# Side-chain changes in a minibinder against an ECF sigma factor

The target is the RNA polymerase sigma-24 subunit, ECF subfamily, from Odoribacteraceae.

Target sequence: MNKEILFEDIRCGNLSAFEALFRQYYPSMCVIAGKLVANREVAEDIVQDVFIRLWEKKAEYDKIPDFRTFLYVAVRNLCYNYLRDKKKTIDFSQIELSDKQLSFQEQLIQEETYRLISNAIAELPVQSGKIMRLALEGKQNKEISEILGIAVTTVKTLKYNALKMLKNSLKGYFPVLLYILFRKK

Starting binder sequence: PSIFPYDVALRLFRSIVEEFKSGDNFEDQFEAFKDIFDPDKEEGKSYFGVDSDEELDEKLRDIFEFLRQ

Computed backbone of the complex, before any changes:
């Protein structure tokens, strides 16, 4: 049940497309913001501001191929700005808040990464899905062959086809997933 | 969802890169790697916090080196 919201519809002022985007992402973005700023009302204001800015400035964006990534980055940046401004008035808690922010962001990244990959694997044919789960646990093709009772060549073929499908289903998320994995560099 | 997703994501990306890179030398393989991600350059620059296409390529090249082994 993949909802497909095209940015071009939003850029053209399609209010129904924007409403669908809001309903799909607003609750999860509020959860993310709430964990970052530890204040529900501030979190809701930040997320609302992100959606308002997107709607008001839709003509200024060239493409948004991945809404979840765009919204997450925008929400995170505004949360970070809020926390930075708050730090100007509280000297002794700066380091502790910063450490908690990094740990919290890392947990959210882990949960989002897992959800994206898990959903993509769940859309595979059953045998391909079994192979990919074992491969991602670290099993080698020979081990997978023995566990599933199929020839190693069949494992290789089905794994190739599964990776091709995963490449396509995750295509819009690859930049953000790379950012999540490699942001410290 | 309390499994260690960094290891899972790394294994997936390495598997995809290994399966679909092509070419005889580093530069040809790097171009195939970029084709796998098919990034919008403006979005990629925004995600990685860089200002130019050259800086984006340098970032992606470092990532490709890491994913290869």
């Amino acid at each position: 049940m993949n909802k497909e919201i095209l940015f071009e519809d939003i850029r053209c002022g399609n209010l129904s497309a924007f409403e669908a985007l809001f309903r799909q992402y607003y609750p999860s973005m509020c959860v993310i913001a709430g964990k970052l700023v530890a204040n529900r009302e501030v979190a809701e204001d930040i997320v609302q501001d992100v959606f308002i800015r997107l709607w008001e400035k839709k003509a200024e964006y060239d493409k948004i191929p991945d809404f979840r990534t765009f919204l997450y980055v925008a929400v995170r940046n505004l949360c970070y700005n809020y926390l930075r401004d708050k730090k100007k008035t509280i000297d002794f808690s700066q380091i502790e808040l910063s450490d908690k922010q990094l740990s919290f962001q890392e947990q959210l990244i882990q949960e989002e990464t897992y959800r994206l990959i898990s959903n993509a694997i769940a859309e595979l044919p059953v045998q391909s899905g079994k192979i990919m789960r074992l491969a991602l646990e670290g099993k080698q093709n020979k081990e997978i062959s023995e566990i599933l009772g199929i020839a190693v060549t069949t494992v290789k073929t089905l794994k190739y086809n599964a990776l091709k499908m995963l490449k396509n289903s995750l295509k819009g998320y690859f930049p953000v997933l790379l950012y999540i994995l490699f942001r410290k560099k | 969802p309390s499994i260690f997703p960094y290891d899972v994501a790394l294994r997936l990306f390495r598997s995809i890169v290994e399966e679909f890179k092509s070419g005889d030398n580093f530069e040809d393989q790097f171009e195939a790697f970029k084709d796998i991600f098919d990034p919008d350059k403006e979005e990629g620059k925004s995600y990685f916090g860089v200002d130019s296409d050259e800086e984006l390529d340098e970032k992606l090249r470092d990532i490709f080196e890491f994913l290869r082994q």

All structures and outcomes here are computed, not measured by experiment.

## The first helix and the surrounding interface

Round 1 makes A9->I and L12->Y in the binder's first helix, where A9 rests against target L181 and L12 against target I117. The variant is predicted to bind more weakly than the start, which remains the current lead. No reliable bound structure emerges, but either larger side chain may crowd the interface.

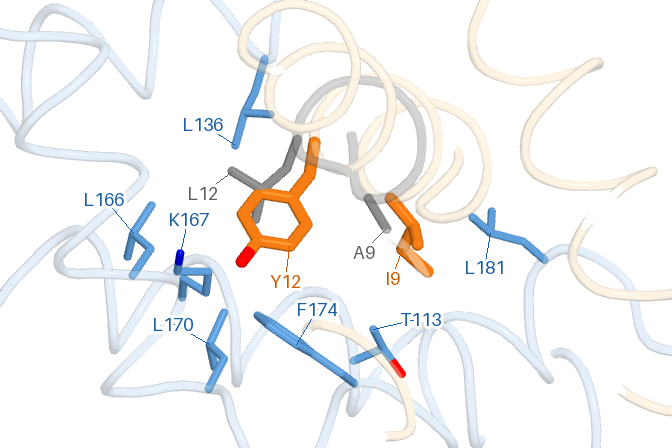
L12->Y and A9->I near target L136, F174 and L181, with old side chains gray, new ones orange and target residues blue. These views use one predicted model apiece and draw its polar contacts as dashes; the description keeps to bonds found in a majority of the models.

Round 2 pairs L12->I, at the contact with target I117, with D40->T, at a loop position lacking a steady partner. The pair is predicted to impair binding severely, leaving the binder's placement uncertain. Isoleucine branches closer to the backbone than leucine and may fit poorly, though the loop change could also contribute.

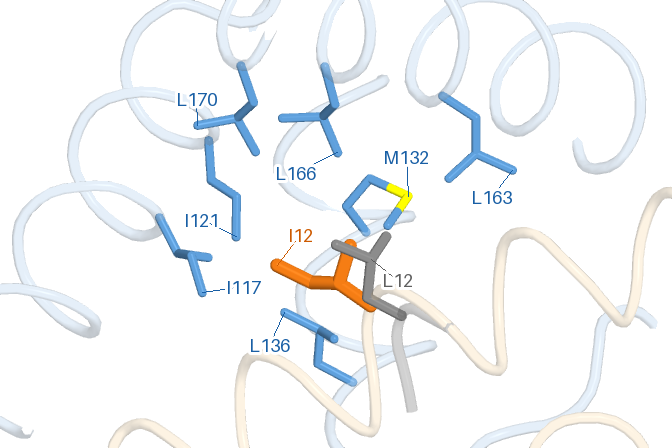
L12->I among target I117, L136, L163 and L166.

Round 3 tries F13->D and I36->K. Binder F13 lies among target F174, L177, L178 and L181, while I36, on the second helix, meets target K167. The result is a far poorer predicted binder with no dependable pose. Aspartate probably pays heavily for burying its charge, and lysine may repel target K167.

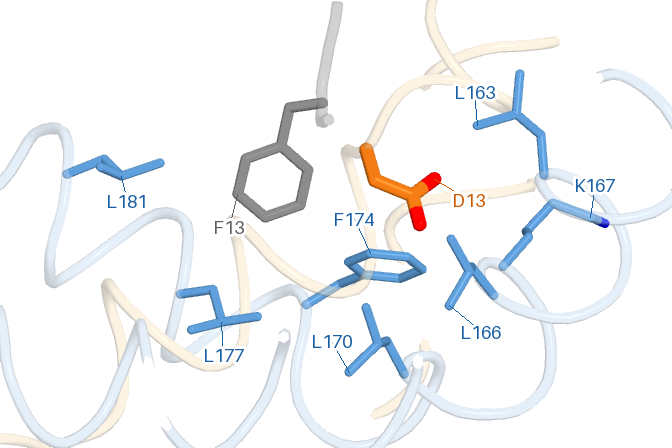
F13->D, overlaid on the earlier pose, near target F174, L177 and L181.

Round 4 alters the fourth helix with I63->W and F66->D. Both original residues touch target F182, and I63 also reaches target L178. These changes are predicted to diminish binding sharply, and the new contacts cannot be assigned. Tryptophan may be too bulky, while aspartate offers little to an aromatic partner.

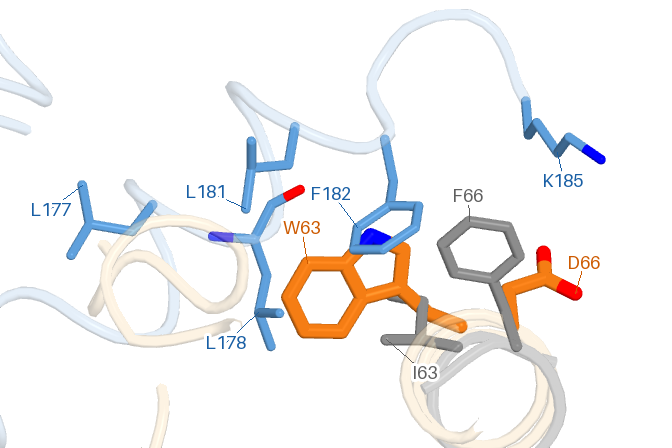
I63->W and F66->D, overlaid on the earlier pose, near target L178 and F182.

Round 5 combines Y6->F and I16->S in the first helix. Y6 contacts target Q110 and L181, and I16 contacts target F174. The variant is predicted to bind much more weakly and has no trustworthy placement. Small, polar serine plausibly leaves the target ring poorly covered, although the lost tyrosine hydroxyl could matter too.

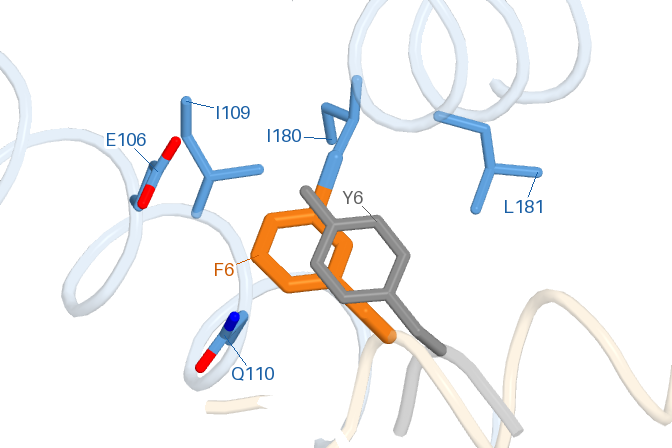
Y6->F beside target Q110, I180 and L181.

Round 6 makes L12->Q, opposite target I117, and Y47->N, where the third helix leans on target P175 and V176. Together they are predicted to impair binding greatly. The complex is too uncertain to read, but both changes offer polar amides to nonpolar surfaces, a likely mismatch.

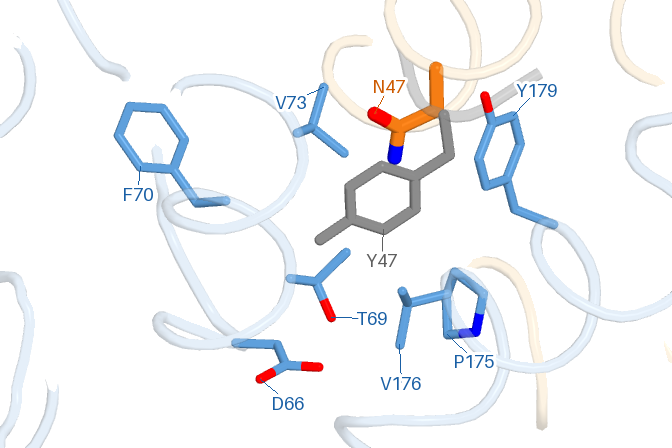
Y47->N, overlaid on the earlier pose, near target P175, V176 and Y179.

Round 7 introduces V8->E and F20->A in the first helix. V8 touches target I117 and L136, while F20 spans target Y160, L163, K164 and K167. A much poorer predicted binder results, without a settled pose. Charge beside hydrocarbon side chains and the loss of a broad ring could each be costly.

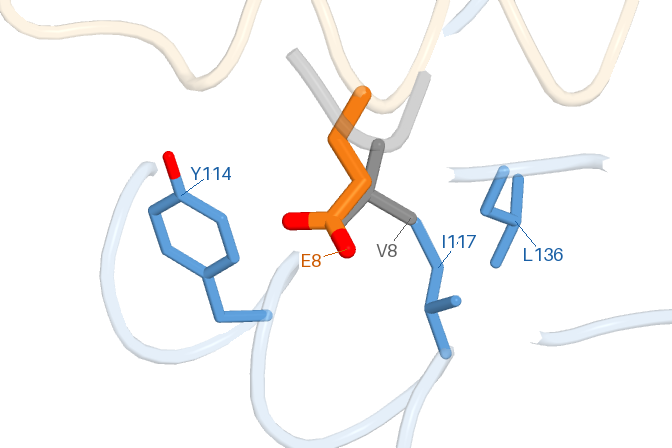
V8->E near target Y114, I117 and L136.

Round 8 tests F20->R alone, replacing the ring beside target Y160, L163, K164 and K167. This change is predicted to diminish binding. Arginine's contacts are unresolved, but it may pack less well than the ring and be repelled by the target lysines.

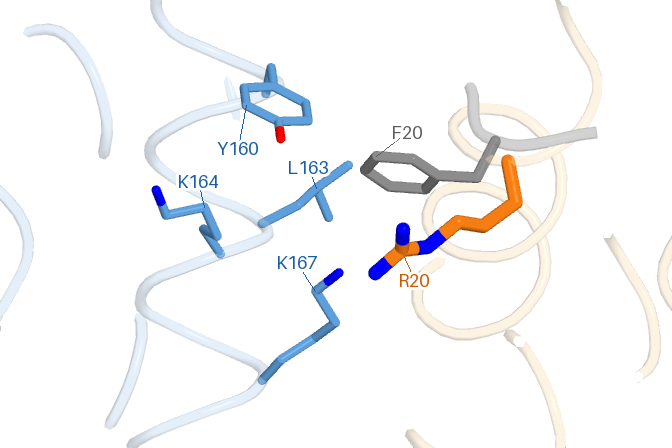
F20->R beside target Y160, L163, K164 and K167.

## Around target F174 and P175

Round 9 makes A9->L, facing target L181, and F37->L, on the second helix against target L178. Predicted binding is essentially unchanged, so neither change is kept. In a shifted pose, L9 touches target T113, L177 and L181, and L37 touches target F174 and L178. Binder P5 loses target Y114, perhaps offsetting the added packing.

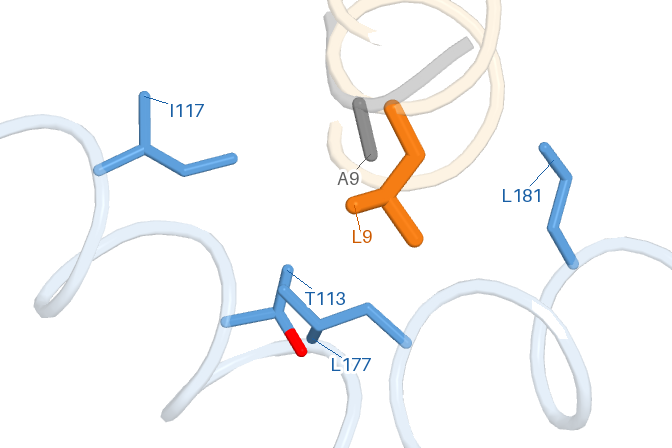
A9->L among target T113, I117, L177 and L181.

Round 10 applies L12->E and Y47->H, where leucine meets target I117 and tyrosine meets target P175 and V176. The variant is predicted to bind far more weakly, and its orientation is unclear. Burying glutamate is probably unfavorable. Every replacement of L12 has fared poorly, suggesting a preference for leucine's shape, but each came with another change.

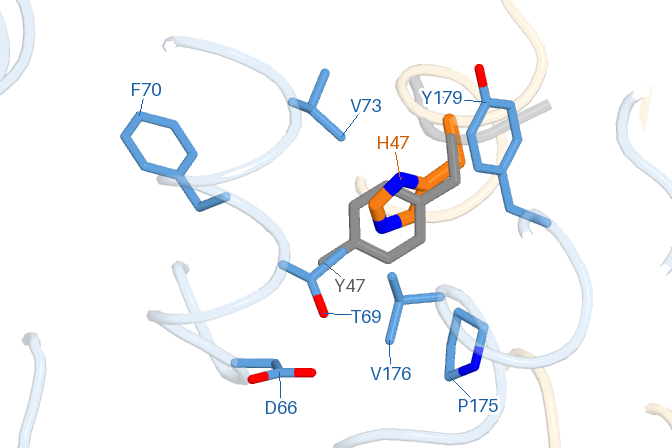
Y47->H, overlaid on the earlier pose, near target P175, V176 and Y179.

Round 11 combines I3->F, in the opening loop against target Y114, with Y47->L, against target P175 and V176. The pair is predicted to boost binding greatly, and this variant becomes the current lead. The binder shifts: L47 retains both partners, E43 gains target P175, P5 loses target Y114, and F3 has no persistent contact. Compact leucine may seat the third helix better, but the contacts do not clearly explain so large a gain, and neither change is isolated.

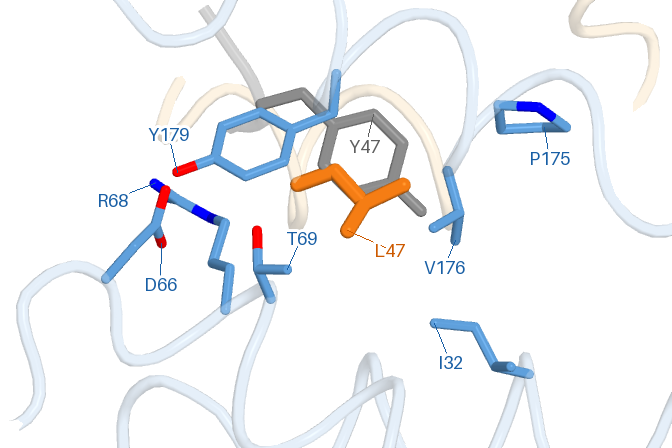
Y47->L beside target P175, V176 and Y179.

Round 12 makes Q29->K and I36->E in the second helix. Q29 has no regular partner, whereas I36 now touches target K167 and F174. This is a poorer predicted binder than the current lead and is set aside. K29 remains unengaged, and E36 keeps only target K167, although P5 regains target Y114. Losing nonpolar cover over target F174 is a plausible cause.

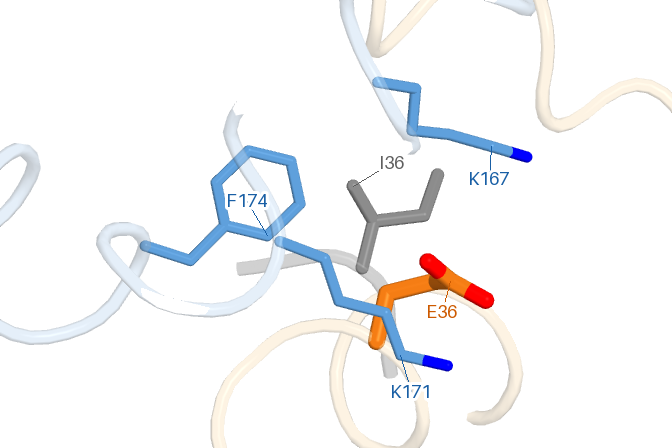
I36->E near target K167, K171 and F174.

## Along target L136 and L178

Round 13 tests L60->Y, replacing a fourth-helix leucine that only grazes target L178. The change is predicted to impair binding severely and is dropped. No credible pose emerges. So marginal a contact hardly explains the loss; tyrosine might instead disturb packing between the binder's own helices.

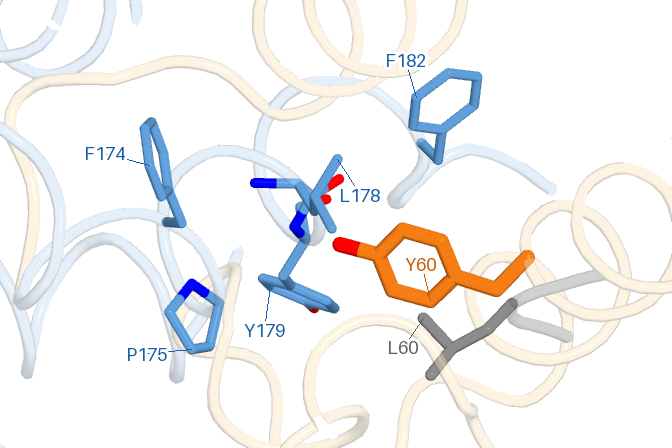
L60->Y, overlaid on the earlier pose, near target L178, Y179 and F182.

Round 14 brings F4->D and R11->L. Loop residue F4 rests on target Y114, while R11, in the first helix, touches target L136 and G138 and hydrogen-bonds to the former's backbone. The variant is predicted to bind more tightly and becomes the current lead. D4 forms a salt bridge with target K184, and L11 meets target L163. As the binder repositions, P1 and the S2 backbone engage target Y114, F3 replaces L12 against target I117, and E19 leaves target Y160 and L163. A better-anchored loop may explain the gain, which belongs to the pair.

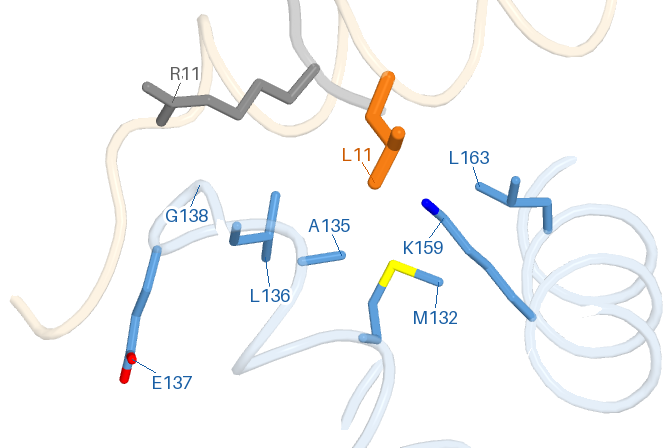
R11->L near target L136, G138 and L163.

Round 15 makes L11->K, at the contact with target L163, and L47->A, at target P175 and V176. These changes are predicted to diminish binding strongly and are discarded. The pose moves, putting K11 against target L136 and A47 against target Y179. Binder V8, L12 and E19 gain contacts, but the opening loop releases target Y114 and I117. One or both leucines probably help hold the more favorable orientation.

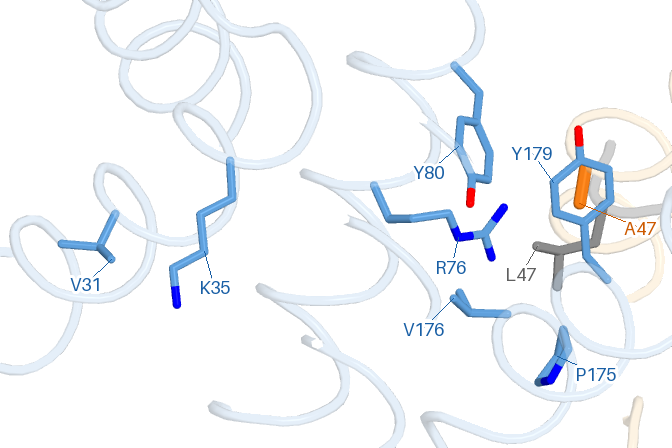
L47->A near target P175, V176 and Y179.

Round 16 pairs D38->L with F48->L. Second-helix D38 touches target P175, and third-helix F48 touches target L178, Y179 and F182. Predicted binding stays about level, so the current lead stands. L38 reaches target P175 and L178, while L48 keeps target Y179 and F182. Binder I63 gains target L178 as F33 loses it, and L47 loses target V176. The packing seems merely redistributed.

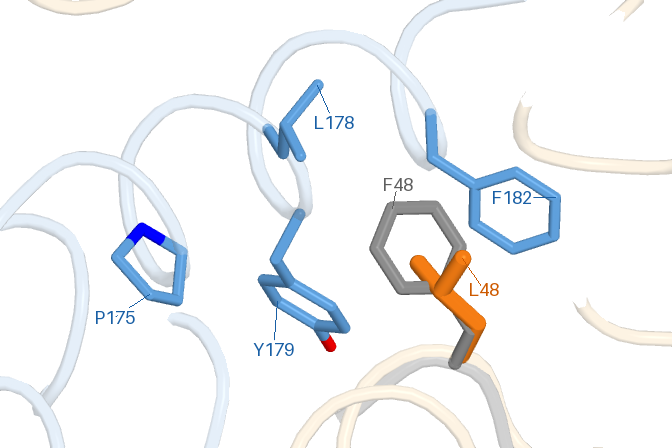
F48->L beside target L178, Y179 and F182.

Round 17 tries G44->L at a third-helix glycine with no lasting target contact. The change is predicted to improve binding and is kept. L44 settles against target P175 and L178. Binder D40 gains target P175 and I63 gains target L178 and K185, while F33 loses target L178. Leucine likely fills vacant space and may also steady the helix.

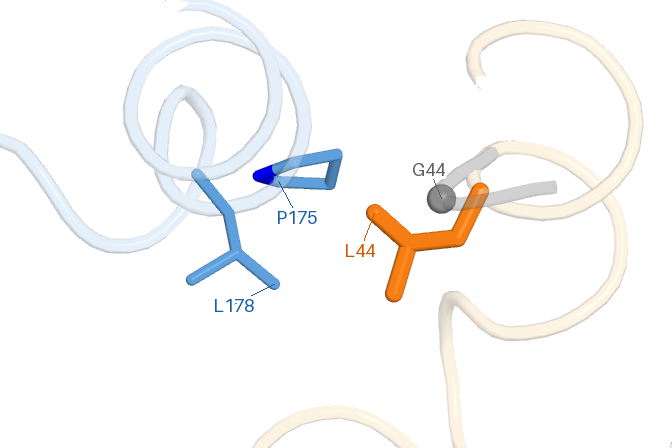
G44->L against target P175 and L178.

## The interface as a whole

The best design carries I3->F, F4->D, R11->L, G44->L and Y47->L. It is predicted to bind far more tightly than the start, with a confidently modelled interface.

Its sequence: PSFDPYDVALLLFRSIVEEFKSGDNFEDQFEAFKDIFDPDKEELKSLFGVDSDEELDEKLRDIFEFLRQ

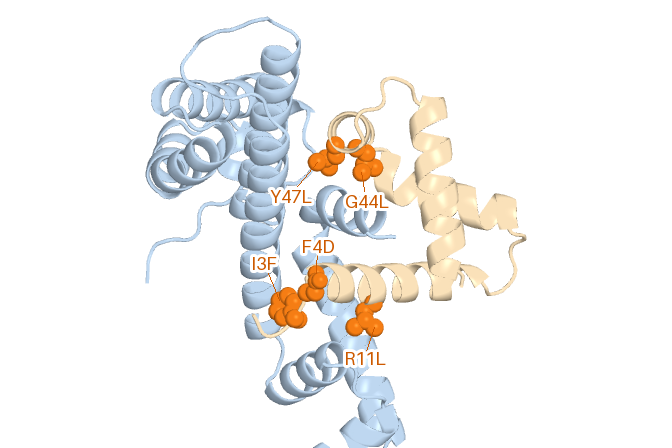
The whole final complex, with the target pale blue, the binder pale orange and side chains that differ from the start as orange spheres.

The predictions favor close nonpolar packing along the target helix from F174 to F182. Binder L12, F13, I16, I36, F37, F48 and I63 cover this stretch, with leucines at 44 and 47 against target P175. Leucine also appears tolerated at binder positions 9, 37, 38 and 48, in the pairs tried.

A second hydrophobic patch, target Y114, I117 and L136, takes the aromatic F3 and aliphatic V8 and L11 of the binder. Acidic side chains suit positions with a basic partner: binder D4, E19 and E43 pair with target K184, K167 and R76, respectively.

Although much of the evidence comes from paired changes, the predictions disfavor polar or charged replacements at hydrophobic contacts, trimming binder F20 or L47 to alanine, and putting large aromatic rings at binder positions 12, 60 or 63.